User: The target is bacterial glucarate dehydratase.

Target sequence: MVAHAKDLAARYGFTTHKLKAGVFPPDHEIEVLKAINEALPGHRVRIDPNAAWSVEESIRVGRAIEHLPNDYFEDPCWGMEGMRRLRSFVRIPLATNTIVVNFEQLAAAVRTNAIDVVLLDTTFWGGLRQAFKAGVVCEKFQLGVAVHSSGELGIQLATMLHLGAALPNQNFAADAHYHHLTDDIIKGGKMPYRNGCIAVPKGPGLGVELDRDKLAQYAELYKQLGGYPYDRDPQRPEWFSITPERRFGVPRRS

Starting minibinder: MSEEDRDPGDVSASEEYVRRAIEYIAEVRGISVEEVRRRIYAIAGEETFRRMNSSGRVKIFQALLR

Computed backbone of the complex, before any changes:
Amino acid sequence: MVAHAKDLAARYGFTTHKLKAGVFPPDHEIEVLKAINEALPGHRVRIDPNAAWSVEESIRVGRAIEHLPNDYFEDPCWGMEGMRRLRSFVRIPLATNTIVVNFEQLAAAVRTNAIDVVLLDTTFWGGLRQAFKAGVVCEKFQLGVAVHSSGELGIQLATMLHLGAALPNQNFAADAHYHHLTDDIIKGGKMPYRNGCIAVPKGPGLGVELDRDKLAQYAELYKQLGGYPYDRDPQRPEWFSITPERRFGVPRRS
Amino acid sequence: MSEEDRDPGDVSASEEYVRRAIEYIAEVRGISVEEVRRRIYAIAGEETFRRMNSSGRVKIFQALLR
Repeated sequence: MVAHAKDLAARYGFTTHKLKAGVFPPDHEIEVLKAINEALPGHRVRIDPNAAWSVEESIRVGRAIEHLPNDYFEDPCWGMEGMRRLRSFVRIPLATNTIVVNFEQLAAAVRTNAIDVVLLDTTFWGGLRQAFKAGVVCEKFQLGVAVHSSGELGIQLATMLHLGAALPNQNFAADAHYHHLTDDIIKGGKMPYRNGCIAVPKGPGLGVELDRDKLAQYAELYKQLGGYPYDRDPQRPEWFSITPERRFGVPRRS
Repeated sequence: MSEEDRDPGDVSASEEYVRRAIEYIAEVRGISVEEVRRRIYAIAGEETFRRMNSSGRVKIFQALLR
């Protein structure tokens, strides 16, 4: 992973590095994050286990890494109550894109002081207008924001770029996956990276134009491949991925 | 950054990461690497898995570890 972080920094000019965690043992993922920091001094880091850790594991990891240049600690454990409990034990700003995705949840998060940063996903919030309103509310309650996606093509990325430019309290690199793409559905192909950044498109609307031939090509590919159950297992229909396999408050079977 | 927005580097996207994750799942579950691949492809299909981003792959790996 260190070699890959160095390659991304050289190719794209990235100065922030995200480790998707919750796969390997927490001690291994701590050491990987430390190694990235040592290899790329002056850069920032992020870790996101996608709510795979218990509150106890989240505290242990958070304490082990809190001296690193973290932007935030993203969804280490599940739920607003879990994040609220974690908050008393770690000094890293807590971020979420899963437990605050509407105004009722935002009000609850403010009341309970559960998180510090809302990761604004235009898909989760129901569009650009709602995500912008959420950012304004966050500003008034002194919450940070960053722009988020779980994956995007150029239309959604253009939306994310305009949102980020409009938000006065946006202080973090957007959380996007665009550099992984080999192709796009906008005229002219993928928007280019320069020094870890993509320019906000200029022009009417979003500043990009749909390539209908590419859209038709990828619509046909979708028909051939079908969809997939992103966070479910078809062979275990009763299984649900929200919590770690280890049950909270139940001793682990040895 | 008024006209630009930064994007974090995703260090979990490499082919090496995917290979090590499959080997780790095989070890933890006491099954072969081939069986791990079969379970992955039962969730997503082989071509879809090769094309998906790192976020999708990580969620599949987490599902197989639970």

Reply: All structures and binding effects here are computed predictions, untested by experiment.

User: What does Arg20Met/Ser55Glu do to the binder?

Reply: The pair is predicted to be tolerated, with no real gain. Met20, in the binder's first helix, rests against target Phe24 just as arginine does. In the fourth helix, Ser55 only grazes the target, whereas Glu55 forms a salt bridge with target Lys20 but also approaches the like-charged target Asp48. The starting design remains the incumbent.

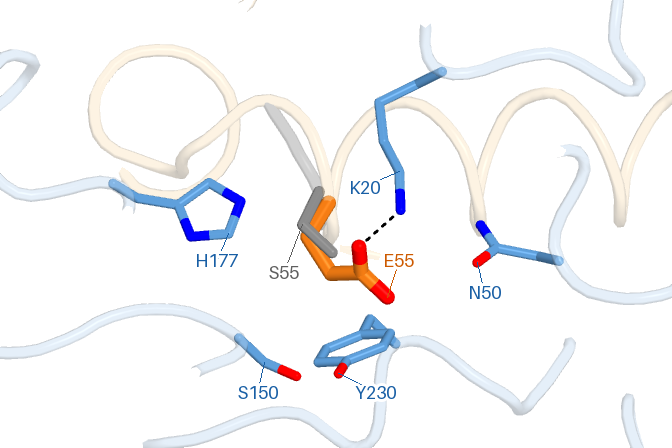
Ser55Glu near target Lys20, Ser150 and His177, with the old side chain gray, the new one orange and target residues blue. Throughout, dashed lines are the polar contacts of just the one model drawn; the text goes by what most predictions agree on, which may be fewer bonds.

User: And Ser55Glu alone?

Reply: It too is predicted to be tolerated, leaving the incumbent in place. Glutamate again lies near both target Lys20 and Asp48, so attraction and repulsion may cancel. Binder Asn53 also loses its packing against target His177.

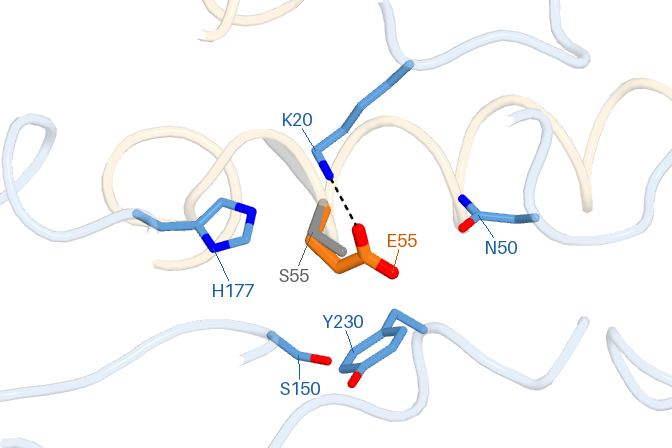
Ser55Glu with target Lys20, Asn50 and Tyr230.

User: What about Ser55Ala?

Reply: The prediction is neutral, so serine stays. Alanine brushes target Lys20, Ser150 and His177 as lightly as serine does, suggesting that the hydroxyl contributes little here.

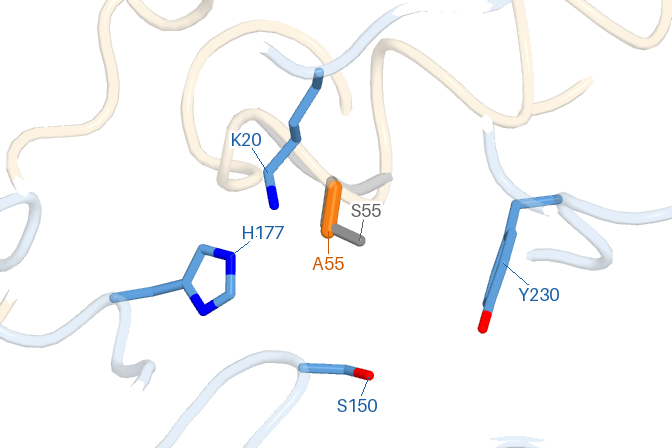
Ser55Ala beside target Lys20, Ser150 and His177.

User: How does Arg51Gln/Gln62Asp fare?

Reply: This design is predicted to be severely damaging and is dropped. In the incumbent, Arg51 in the third helix leans on target Leu221, while Gln62 in the fourth packs against target Gly22 and hydrogen-bonds to the backbone of Ala21 and Pro49. The mutant cannot be placed reliably on the target, so its contacts are unknown. Aspartate is shorter and lacks glutamine's amide donor, which could matter, but neither mutation can be singled out.

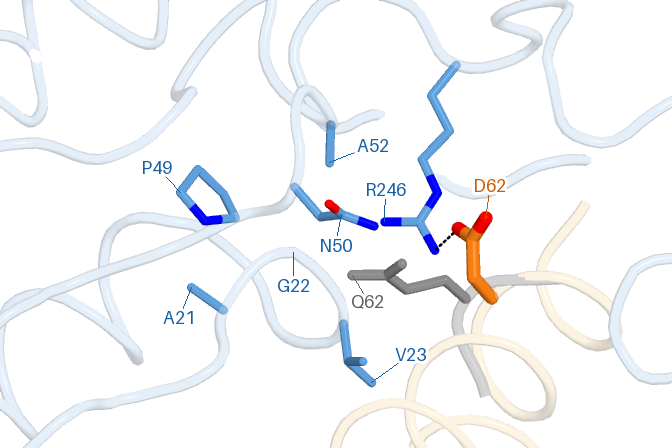
Gln62Asp with target Ala21, Gly22 and Pro49.

User: What happens with Glu4Tyr?

Reply: It is predicted to be tolerated without displacing the incumbent. Position 4, in the binder's short strand, trades packing on target Cys197 for packing on Gly164, apparently an even exchange.

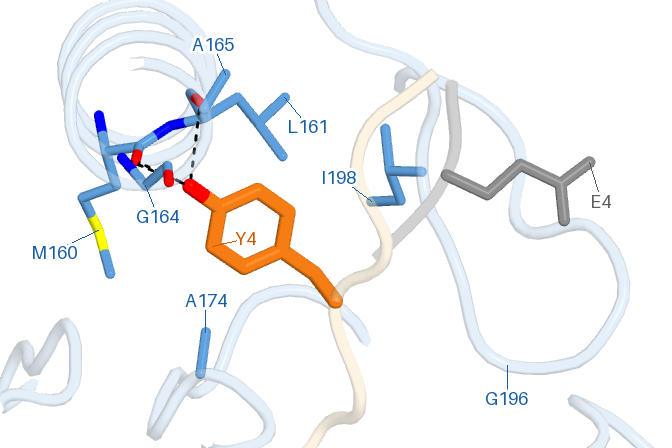
Glu4Tyr near target Gly164 and Ala165, with the old binder overlaid on the new pose.

User: And Ala42Tyr?

Reply: That mutation is predicted to be damaging, so alanine stays. In the second helix, Ala42 scarcely reaches target Gln235, while tyrosine lies against Pro234. Elsewhere, binder Val11 loses contact with target Met1, but neutral designs lose that too. The contacts do not explain the setback.

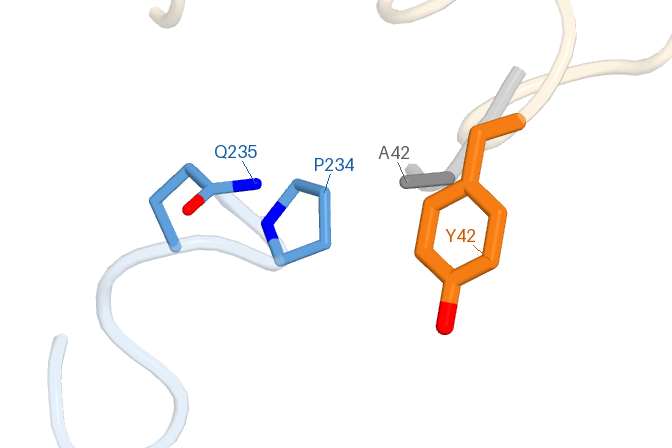
Ala42Tyr beside target Pro234 and Gln235.

User: What does Asp5Ile do?

Reply: It is predicted to be strongly advantageous, and this design becomes the incumbent. Asp5, in the binder's strand, hydrogen-bonds to target Gln170 and touches Ala174. Isoleucine gives these up and settles against target Leu161, Gly164 and Ala165, keeping the backbone hydrogen bond with Ile198. This nonpolar patch probably suits a hydrocarbon better than a carboxylate, which is costly to strip of water. Beta-branched residues also tend to favor strands.

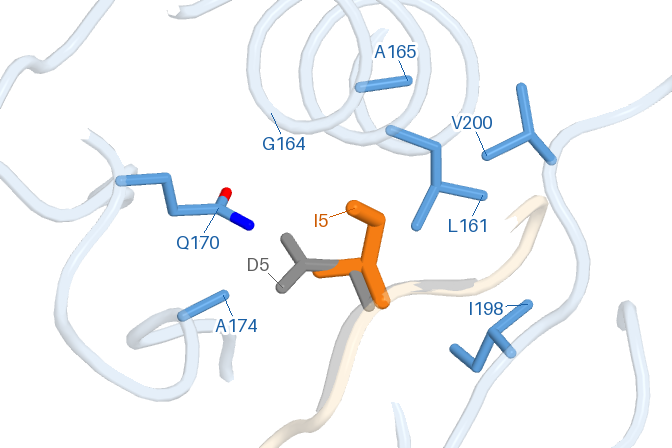
Asp5Ile among target Leu161, Gly164, Ala165 and Gln170.

User: With Ile5 in place, what about Ala63Glu?

Reply: The modeled effect is neutral, and the mutation is not kept. Ala63, in the fourth helix, packs against target Trp239 and uses its backbone to hydrogen-bond to Arg236. Glutamate replaces these contacts with a salt bridge to Arg236, which seems only to repay what is lost.

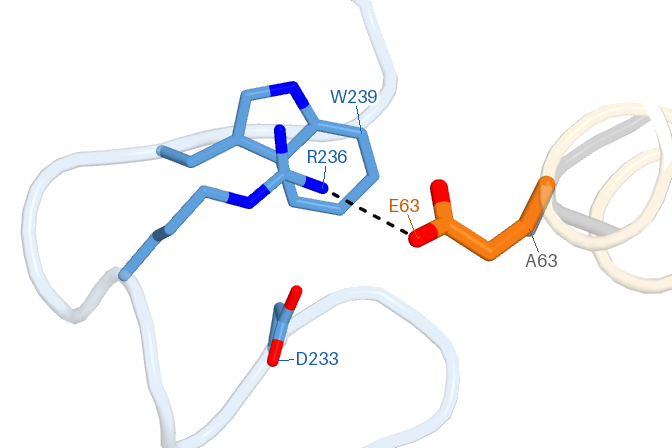
Ala63Glu with target Asp233, Arg236 and Trp239.

User: How does Ser55Glu behave in this background?

Reply: Once again it is predicted to be tolerated, and the incumbent stands. Here Ser55 hydrogen-bonds to target Tyr230. Glutamate exchanges that for packing and a salt bridge with target Lys20, still with Asp48 close by. A site flanked by both charges may offer an acid little net reward.

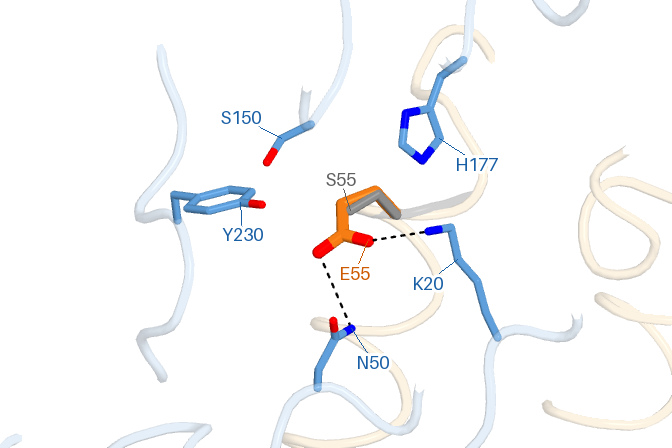
Ser55Glu near target Lys20, His177 and Tyr230.

User: What is the effect of Gly9Thr?

Reply: A damaging effect is predicted, so glycine remains. Gly9, in the loop after the strand, pairs its backbone with target Thr16 and Lys18. Threonine preserves that pairing, packs against target Leu8, Phe14 and His17, and adds hydrogen bonds to Thr16 and His17. However, neighboring binder Asp10 loses its hold on target His179 and His180. Fitting in a side chain may distort the loop enough to outweigh the additions.

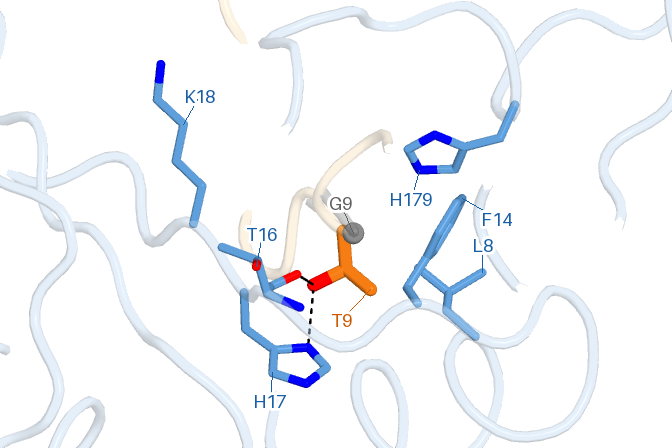
Gly9Thr among target Leu8, Phe14, Thr16, His17 and Lys18.

User: And Ala21Tyr?

Reply: This is predicted to be damaging and is discarded. Ala21, in the first helix, sits just at the edge of target Val23 and Phe24. Tyrosine packs against both and against target Met1, but binder Ser12 and Tyr17 lose their hydrogen bonds to the backbone of target Lys20, and binder Val11 leaves target Ile36. The ring may wedge the helix and preceding loop out of position.

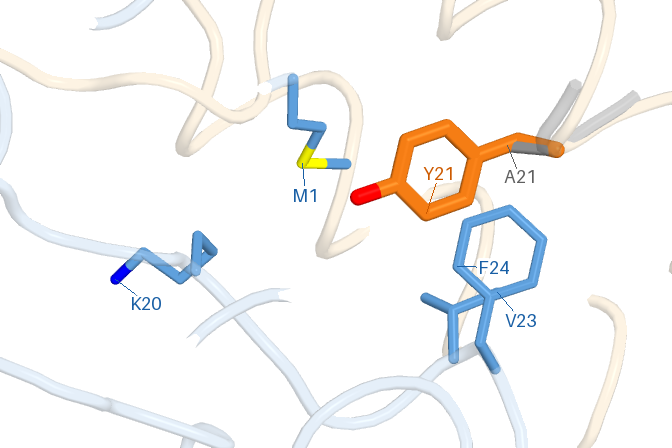
Ala21Tyr with target Met1, Lys20, Val23 and Phe24.

User: What about Ala13Asp?

Reply: The mutation is predicted to be advantageous and joins Ile5 in the new incumbent. Ala13, in the loop before the first helix, makes only glancing contact with target His4 and His180. Aspartate packs against His180 and hydrogen-bonds to it, while its backbone bonds to His4. A short hydrogen-bond acceptor plausibly suits these histidines and helps secure the loop.

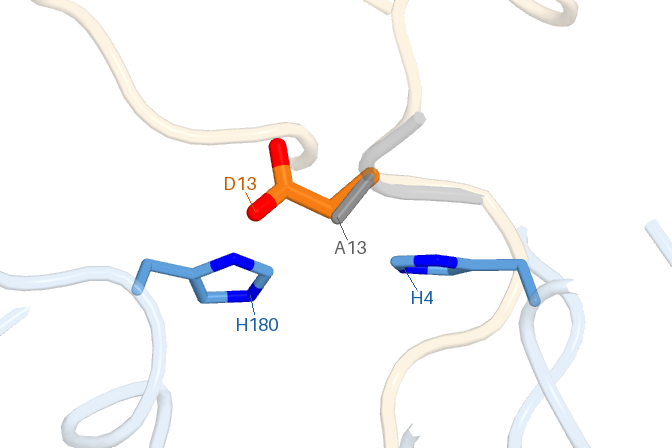
Ala13Asp with target His4 and His180.

User: Does Arg20Trp change anything?

Reply: It is predicted to be tolerated but no better, so arginine stays. Tryptophan keeps the contact with target Phe24 and extends to Met1, while binder Asp13 loses its backbone bond to target His4. With methionine also accepted in the earlier pair, binder position 20 appears permissive.

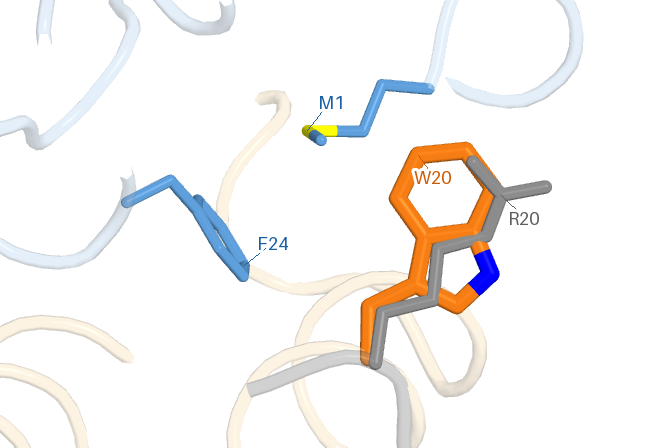
Arg20Trp beside target Met1 and Phe24.

User: How about Asp7Phe/Ser12Asn?

Reply: Together they are predicted to be advantageous, and both enter the incumbent. Asp7, just past the binder's strand, hydrogen-bonds to target Tyr193 and the backbone of Ala176. Phenylalanine forfeits those bonds but still packs against both residues, and reaches target Leu157, Leu161, Ala174 and Ile198. The backbone bond with target Gly196 survives. Further along the loop, Asn12 packs against target Lys20 and bonds to its backbone, just as serine does. Filling a hydrophobic pocket is the likelier source of the gain, though neither mutation is modeled alone.

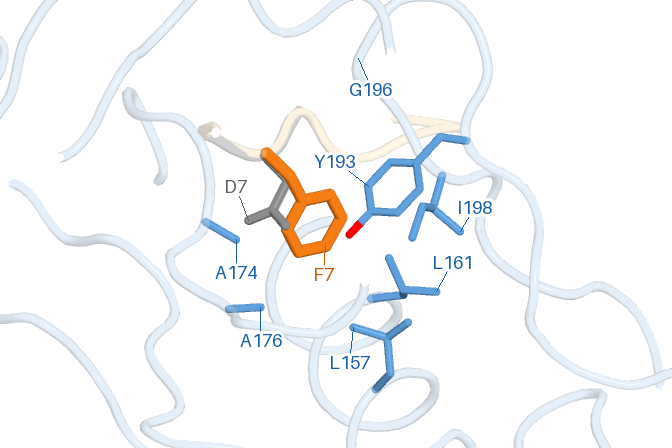
Asp7Phe among target Leu157, Leu161, Ala176, Tyr193 and Ile198.

User: And Ser2Phe?

Reply: The prediction is that it is tolerated, with the incumbent unchanged. Ser2, at the binder's N-terminal end, hardly meets target Ala165 and Val200. Phenylalanine does rest on Ala165, but a contact from a potentially mobile terminus may be worth little.

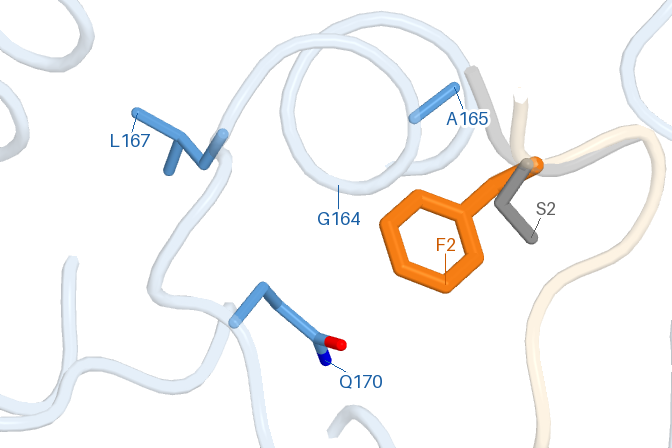
Ser2Phe near target Gly164 and Ala165.

User: Which design is best overall, and what does this target want?

Reply: The best carries Asp5Ile/Asp7Phe/Ser12Asn/Ala13Asp and is predicted to be strongly advantageous relative to the start, with a confidently modeled interface.

Final sequence: MSEEIRFPGDVNDSEEYVRRAIEYIAEVRGISVEEVRRRIYAIAGEETFRRMNSSGRVKIFQALLR

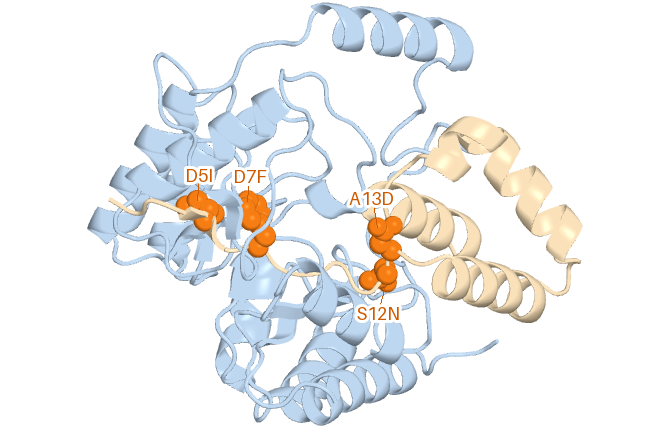
The final complex, with the target pale blue, the binder pale orange and side chains that differ from the start as orange spheres.

The predictions favor an extended binder segment whose backbone pairs with target Val200, Ile198, Ala174, Gly196, Thr16 and Lys18, and whose side chains match the surface beneath. The clearest preference is for a hydrophobic residue such as isoleucine at binder position 5, against target Leu161 and Gly164. An aromatic at position 7 probably suits the adjoining pocket, though its support comes from a paired mutation. The loop then does best with glycine at 9 and aspartate at 13, facing target His180.

The helices complete the modeled interface: binder Tyr17 and Tyr24 cover target Phe24, binder Ala44, Thr48 and Met52 meet target Tyr228, and binder Gln62 bonds to the backbone of target Ala21 and Pro49. Binder positions 2, 4, 20, 55 and 63 accept the substitutions tried without improving.

The predictions argue against threonine at 9, tyrosine in place of the small alanines at 21 and 42, and combining Arg51Gln with Gln62Asp. Extra salt bridges from 55 or 63 bring no predicted benefit, and added bulk appears useful only where it fills a nonpolar site while leaving the binder's backbone pairing and loop contacts largely intact.